Biochemist: How does our starting nanobody sit on its target, the putative bacterial monooxygenase YcnE?

Target: MLMLMGYIHIDPPDIDAFVRDVQAISLSTKAEEGCLFYGITLDDRPTGRFLVAERWRDEAALTAHLARAETLAFLKTWGDRMKGDLQTYAVMEERPGFD

Nanobody: QLQLVESGGGLVQAGGSLRLSCTASGFTFIMGWFRQGPGKEREFVASINVALDRTNYADSVKGRFTISRDNAKNTLYLQMNSLKSEDTAVYYCAATENLYFGPTDSEEDYDYWGKGTRVTVSS

Computed backbone of the complex, before any changes:
């Protein structure tokens, strides 16, 4: 299992357009085979900061996601307009929370 | 730990071509090539970010070198055409597991390095 986490920043005037595009890609992404968790959420509007968290079953699932036309189109629009980075984690064991 | 293994170096005449390969032991978003010529500091050559479908090149190699990646094999390539004597160097493969959205043309951006493969361009 792979997990991606971190913050990205969008120029504040572009926040509303980014949120609309995120909502659209999130619907199709959550339906993808091997998408276990997908969230891109506005964290602080004045700075344009978004919290990103994703979980993928394996490298093949993530690679397939990155090759989808919808993902490529989103990244063509926003790739040069996102600032920051995401850390990647290989998760060796997963347990139920709070049990 | 991610391991990187370069291959494809050798002796080639000026104006010739050579293709370097680098195989990574696991998935990475960003890979690149650096080189160190005789008596010089290591310098950026090219990088690829597979998440952003983005390539970047040093000015000295633009139009002559092409970076590409086979994602299924976790293998990075550098196609070098129109080689010049100043391209003589040890070429290093580099990688990071992090996804950067900015340029990745500095050594500090990369966490993992190969041992290098030697390219010698003769006149």
């Amino acid at each position: 299992m792979l997990m991606l986490m971190g913050y990205i920043h969008i120029d504040p005037p572009d926040i509303d357009a980014f949120v609309r595009d995120v909502q659209a890609i999130s619907l199709s992404t959550k339906a993808e085979e091997g998408c276990l968790f997908y969230g891109i959420t506005l964290d602080d509007r004045p700075t344009g900061r978004f919290l990103v968290a994703e979980r993928w079953r394996d490298e093949a699932a993530l690679t397939a996601h990155l090759a989808r036309a919808e993902t490529l189109a989103f990244l063509k629009t926003w790739g040069d307009r996102m600032k920051g980075d995401l850390q990647t984690y290989a998760v060796m064991e997963e347990r139920p929370g709070f049990d | 730990q991610l391991q990187l293994v370069e291959s494809g170096g050798g002796l080639v005449q000026a104006g010739g071509s050579l293709r370097l390969s680098c195989t990574a032991s696991g998935f990475t978003f960003i890979m690149g090539w650096f080189r160190q010529g005789p008596g010089k500091e290591r310098e950026f050559v090219a990088s690829i970010n597979v998440a952003l479908d983005r390539t970047n090149y040093a000015d000295s190699v633009k139009g002559r070198f092409t970076i590409s990646r086979d994602n299924a094999k976790n293998t990075l390539y550098l196609q070098m055409n129109s080689l010049k004597s100043e391209d003589t160097a040890v070429y290093y493969c580099a990688a990071t597991e992090n996804l950067y959205f900015g340029p990745t043309d500095s050594e500090e951006d990369y966490d993992y390095w190969g041992k290098g493969t030697r390219v010698t361009v003769s006149s």

Structural biologist: All structures and outcomes here are computed predictions, plausible but unmeasured. Numbering is sequential along each chain, not by antibody convention.

Along the target's helices, binder Phe27 rests against Glu59 and Leu62, while binder Phe29 touches Leu62, Leu66 and the strand residue Leu4. Binder Leu52 meets target Gly79, and binder Arg54 forms a salt bridge with Asp80. Binder residues 97 to 101 follow the target's Asp85 to Thr88 strand, with Phe101 reaching target Ile8 and Met82.

Biochemist: Say whether the binder substitution Phe101→Ile raises predicted binding.

Structural biologist: It doesn't; it lowers it sharply. Phe101 touches target Ile8, Met82, Asp85 and Leu86, and shares a backbone hydrogen bond with Gly84. The mutant has no reliable pose, perhaps because branched isoleucine cannot replace a broad ring.

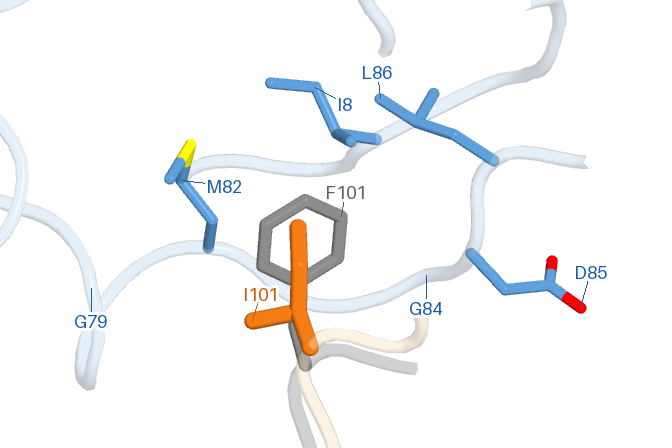
Phe101→Ile, old side chain gray and new orange, with target residues including Ile8, Met82 and Leu86 in blue. The close-ups each come from a single predicted structure, whose polar contacts are dashed; the text follows the consensus of the predictions, so the two can differ.

Biochemist: How do Ala51→Phe and Tyr100→Lys affect the thermodynamic favourability of binding?

Structural biologist: It is predicted to stay about level, so neither is kept. Phe51 presses against target Leu66 and Leu75, which alanine only grazes. Lys100 adds a salt bridge to tyrosine's contact with target Asp85, while binder Phe101 loses touch with that aspartate. Extra contacts need not bring improvement.

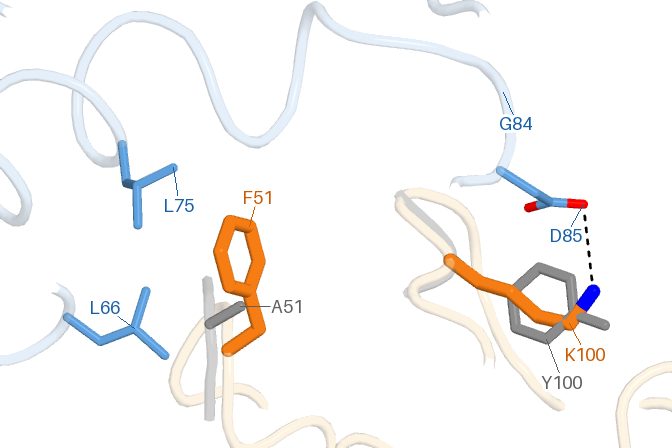
Ala51→Phe and Tyr100→Lys with target Leu66, Leu75 and Asp85.

Biochemist: Tag the mutant with Phe27→His and Leu52→Phe: better, worse or tie.

Structural biologist: Far worse, by prediction. The original residues touch target Glu59, Leu62 and Gly79, but the mutant cannot be placed with confidence. Histidine may be too polar beside Leu62, or phenylalanine too bulky against Gly79.

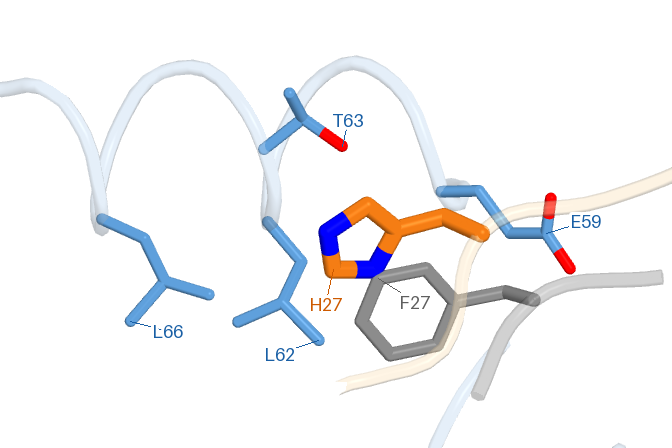
Phe27→His with target Glu59 and Leu62.

Biochemist: Do Phe27→Gln and Tyr100→Trp raise modelled binding?

Structural biologist: They don't; it falls steeply, and no dependable pose emerges. Glutamine removes the hydrophobic ring beside target Leu62, while tryptophan enlarges the ring beside Asp85. Either could be responsible.

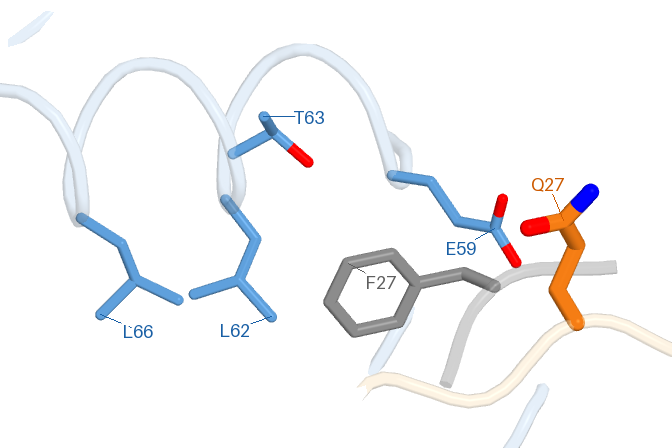
Phe27→Gln with target Glu59 and Leu62.

Biochemist: What happens to predicted favourability with Phe27→Arg and Leu99→Val?

Structural biologist: It goes far down, leaving the pose uncertain. Arginine could in principle pair with target Glu59, but probably suits Leu62 poorly. Binder Leu99 lies against target Leu86, their backbones hydrogen-bonded, and shorter valine may cover it less well.

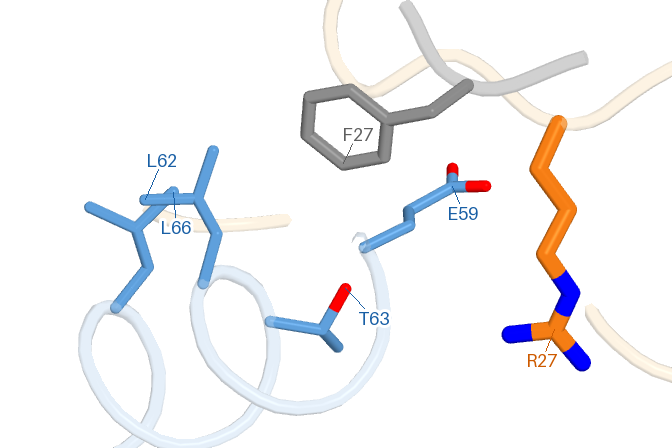
Phe27→Arg with target Glu59 and Leu62.

Biochemist: Better, worse or tie for Phe27→Thr with Phe101→Tyr?

Structural biologist: Much worse in the prediction, with no trustworthy placement. Threonine offers target Leu62 less surface, and tyrosine brings a hydroxyl toward nonpolar Ile8 and Leu86. Their effects cannot be separated.

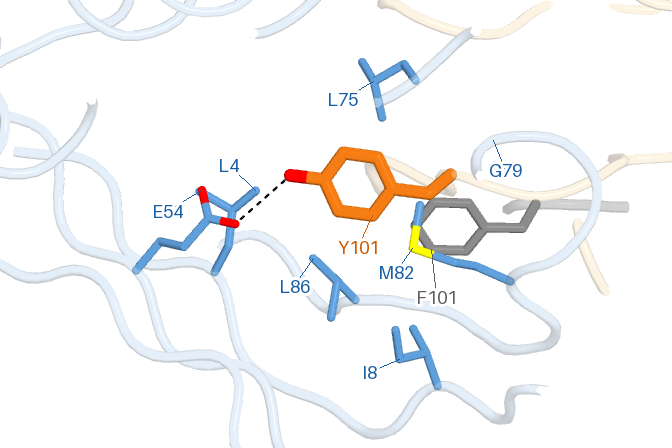
Phe101→Tyr with target Ile8, Met82 and Leu86.

Biochemist: Say whether Glu97→His with Phe101→Lys raises expected binding.

Structural biologist: It doesn't; it lowers it greatly. Glu97 has a backbone hydrogen bond to target Thr88, but the mutant's contacts are unresolved. Burying lysine's charge in Phe101's hydrophobic site would likely be costly, though histidine may contribute.

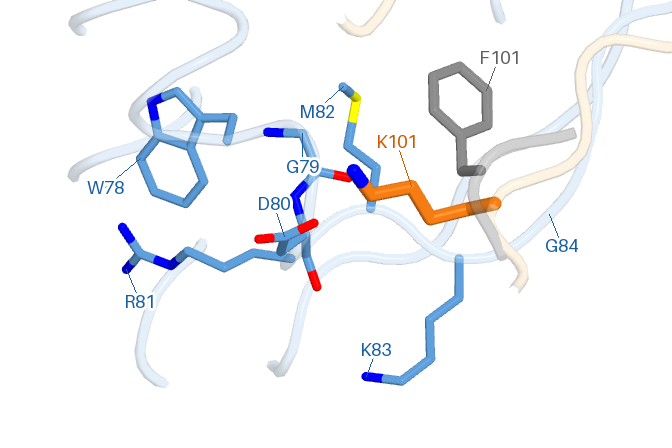
Phe101→Lys, laid onto the earlier design's pose, with target Met82 and Gly84.

Biochemist: How does Glu97→Gln affect computed favourability?

Structural biologist: It goes up, making this mutant the current lead. The backbone hydrogen bond to target Thr88 persists, and binder Phe101 loses its Asp85 contact. Neither explains the gain; shedding a negative charge near an acidic target surface might.

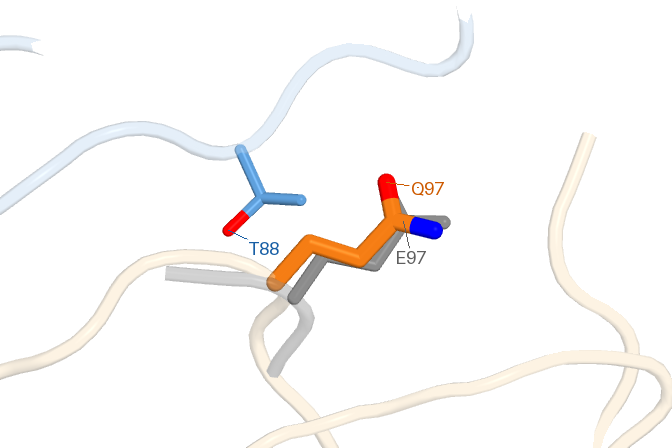
Glu97→Gln with target Thr88.

Biochemist: Tag Arg54→Glu with Phe101→Ile against the current lead.

Structural biologist: Predicted to be far worse, without a settled pose. Glutamate would repel target Asp80, arginine's salt-bridge partner. But Phe101→Ile is very damaging alone, so the cost of reversing the charge is unknown.

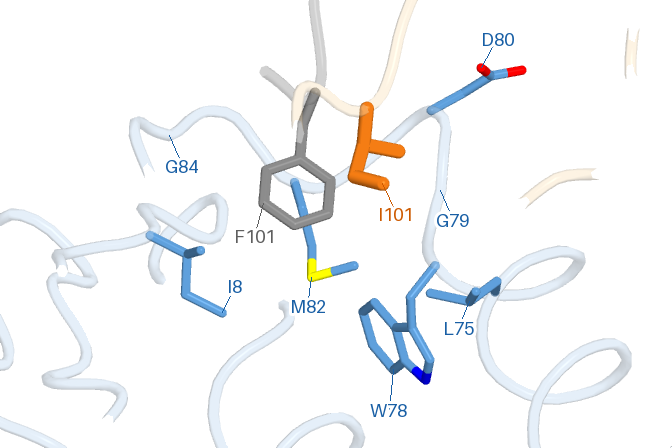
Phe101→Ile with target Ile8, Met82 and Gly84.

Biochemist: Does Phe101→Thr raise predicted binding?

Structural biologist: No, it drops heavily, and the binder finds no convincing position. Small, polar threonine probably cannot span target Ile8, Met82 and Leu86 as the ring does.

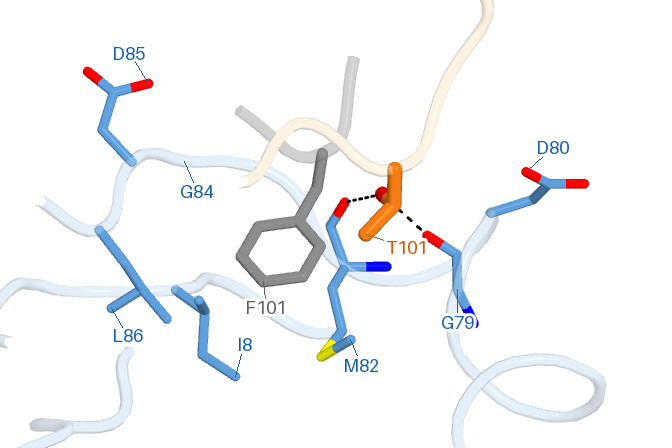
Phe101→Thr with target Ile8, Met82 and Leu86.

Biochemist: How does modelled favourability respond to Ala51→Pro with Asn98→Arg?

Structural biologist: It rises, and both join the current lead. Proline keeps the contact alanine now has with target Leu66, and may stiffen its loop. Arg98 retains asparagine's contact with target Gln87, adding a hydrogen bond to it and a salt bridge with Asp85. Either substitution could supply the gain.

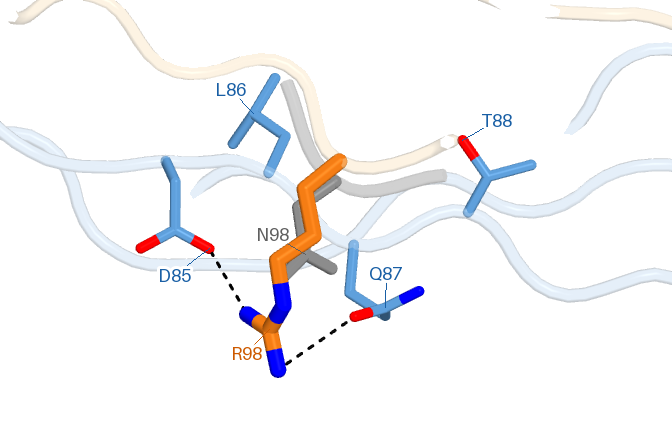
Asn98→Arg with target Asp85 and Gln87.

Biochemist: Better, worse or tie for Gln97→Thr with Arg98→Thr?

Structural biologist: Better, by prediction, so both carry forward. Thr97 keeps the backbone hydrogen bond to target Thr88. Thr98 gives up the salt bridge but nestles against target Asp85 and Gln87, still hydrogen-bonding to the latter. Threonine favours extended backbones, which may suit a segment lying along a strand.

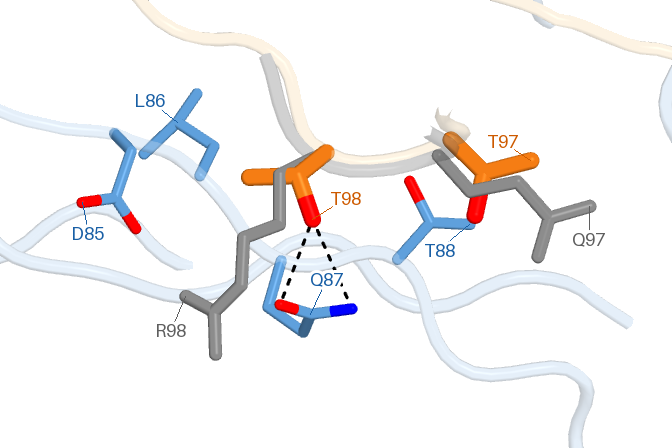
Gln97→Thr and Arg98→Thr with target Asp85, Gln87 and Thr88.

Biochemist: Say whether Phe29→Trp with Tyr100→Asn raises computed binding.

Structural biologist: It doesn't; the loss is large. Trp29 still touches target Leu4, Leu62 and Leu66 and gains a hydrogen bond to Thr88, whose backbone also pairs with binder Thr97's. Asn100, however, only brushes target Gly84 and Asp85. Losing tyrosine's packing on Asp85, or accommodating tryptophan, may outweigh the new bonds.

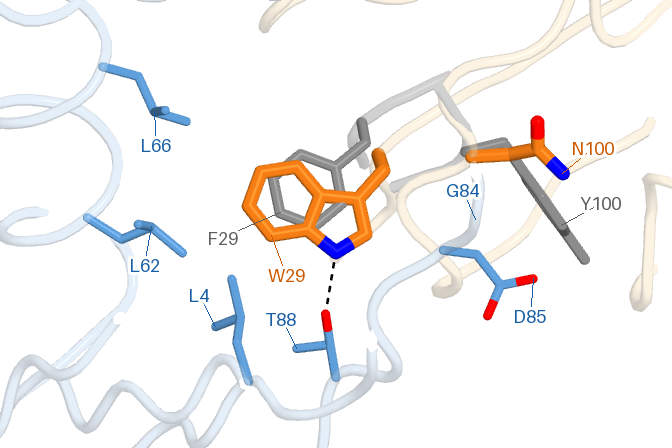
Phe29→Trp and Tyr100→Asn with target Leu4, Leu62, Leu66, Asp85 and Thr88.

Biochemist: How is predicted favourability affected by Thr98→Asn?

Structural biologist: It goes down. Asparagine keeps the interactions with target Gln87 and adds a hydrogen bond to Thr88's backbone, but no longer rests on Asp85. That contact, or threonine's backbone preference, seems to matter more.

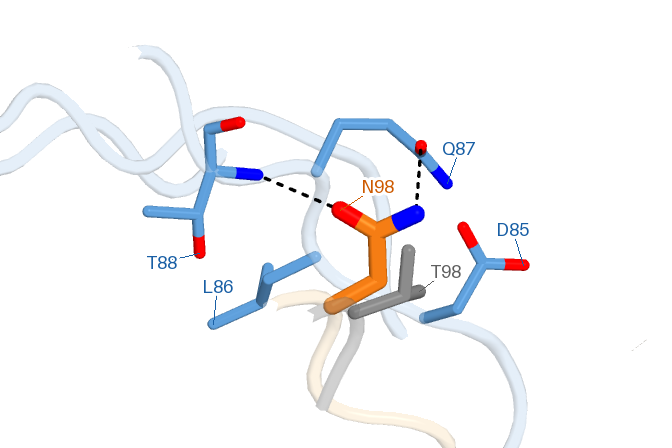
Thr98→Asn with target Asp85, Gln87 and Thr88.

Biochemist: Tag the mutant carrying Phe27→Trp and Phe29→Gln.

Structural biologist: Far worse, as modelled. Trp27 keeps target Glu59 and Leu62 and also reaches Leu2 and Thr88. Gln29 hydrogen-bonds to target Thr88 but abandons Leu4, Leu62 and Leu66. Uncovering that hydrophobic patch is a plausible cause, though tryptophan may share the blame.

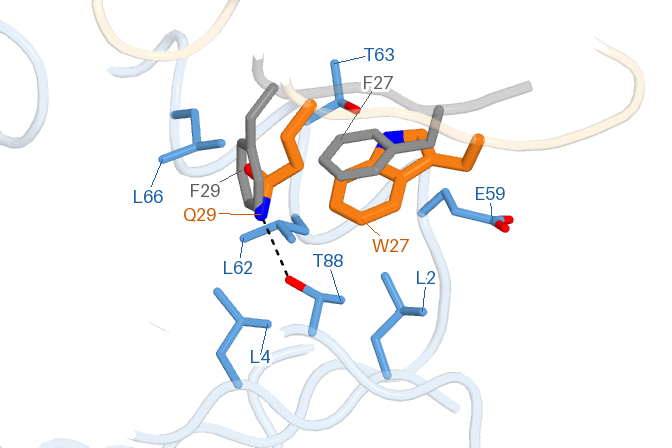
Phe27→Trp and Phe29→Gln with target Leu2, Leu4, Leu62, Leu66 and Thr88.

Biochemist: Do Phe27→Ile and Leu99→Tyr raise expected binding?

Structural biologist: They don't; it falls a long way, with no credible pose. Isoleucine is hydrophobic but lacks the flat face that meets target Glu59 and Leu62. Tyrosine might crowd the backbone pairing with target Leu86.

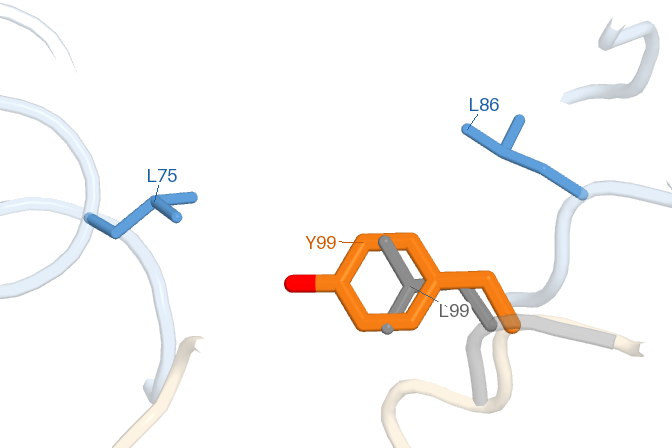
Leu99→Tyr with target Leu75 and Leu86.

Biochemist: Which design comes out best overall?

Structural biologist: The current lead, carrying Ala51→Pro, Glu97→Thr and Asn98→Thr. It is predicted to bind far better than the start, with a confidently modelled interface.

Its sequence: QLQLVESGGGLVQAGGSLRLSCTASGFTFIMGWFRQGPGKEREFVASINVPLDRTNYADSVKGRFTISRDNAKNTLYLQMNSLKSEDTAVYYCAATTTLYFGPTDSEEDYDYWGKGTRVTVSS

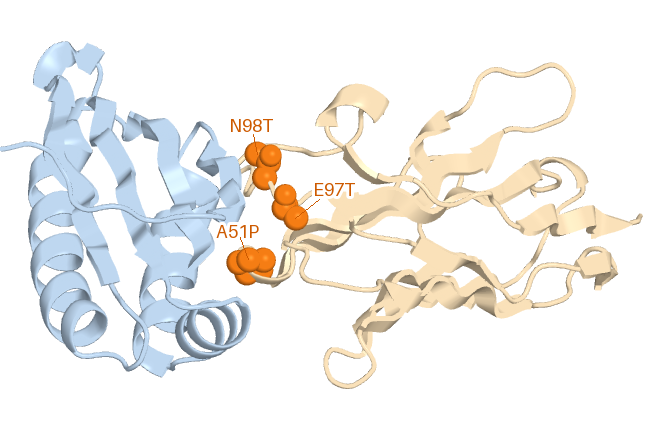
The final complex, target pale blue and binder pale orange, with side chains that differ from the start as orange spheres.

Biochemist: What does this target want from a binder?

Structural biologist: The predictions favour phenylalanine at binder position 101, against target Ile8, Met82 and Leu86. They also favour it at 27 and 29, over the target's leucine patch, although that evidence comes only from paired substitutions.

Along the target strand, they favour uncharged Thr97, Thr98 rather than asparagine, Leu99 paired with Leu86, and a side chain at 100 that reaches Asp85. On the helices, the preferred design has binder Pro51 against Leu66, Leu52 now against Leu75, and Arg54 paired with Asp80.

They argue against trading the phenylalanines for smaller, polar or charged residues, and against giving up close packing for an extra hydrogen bond.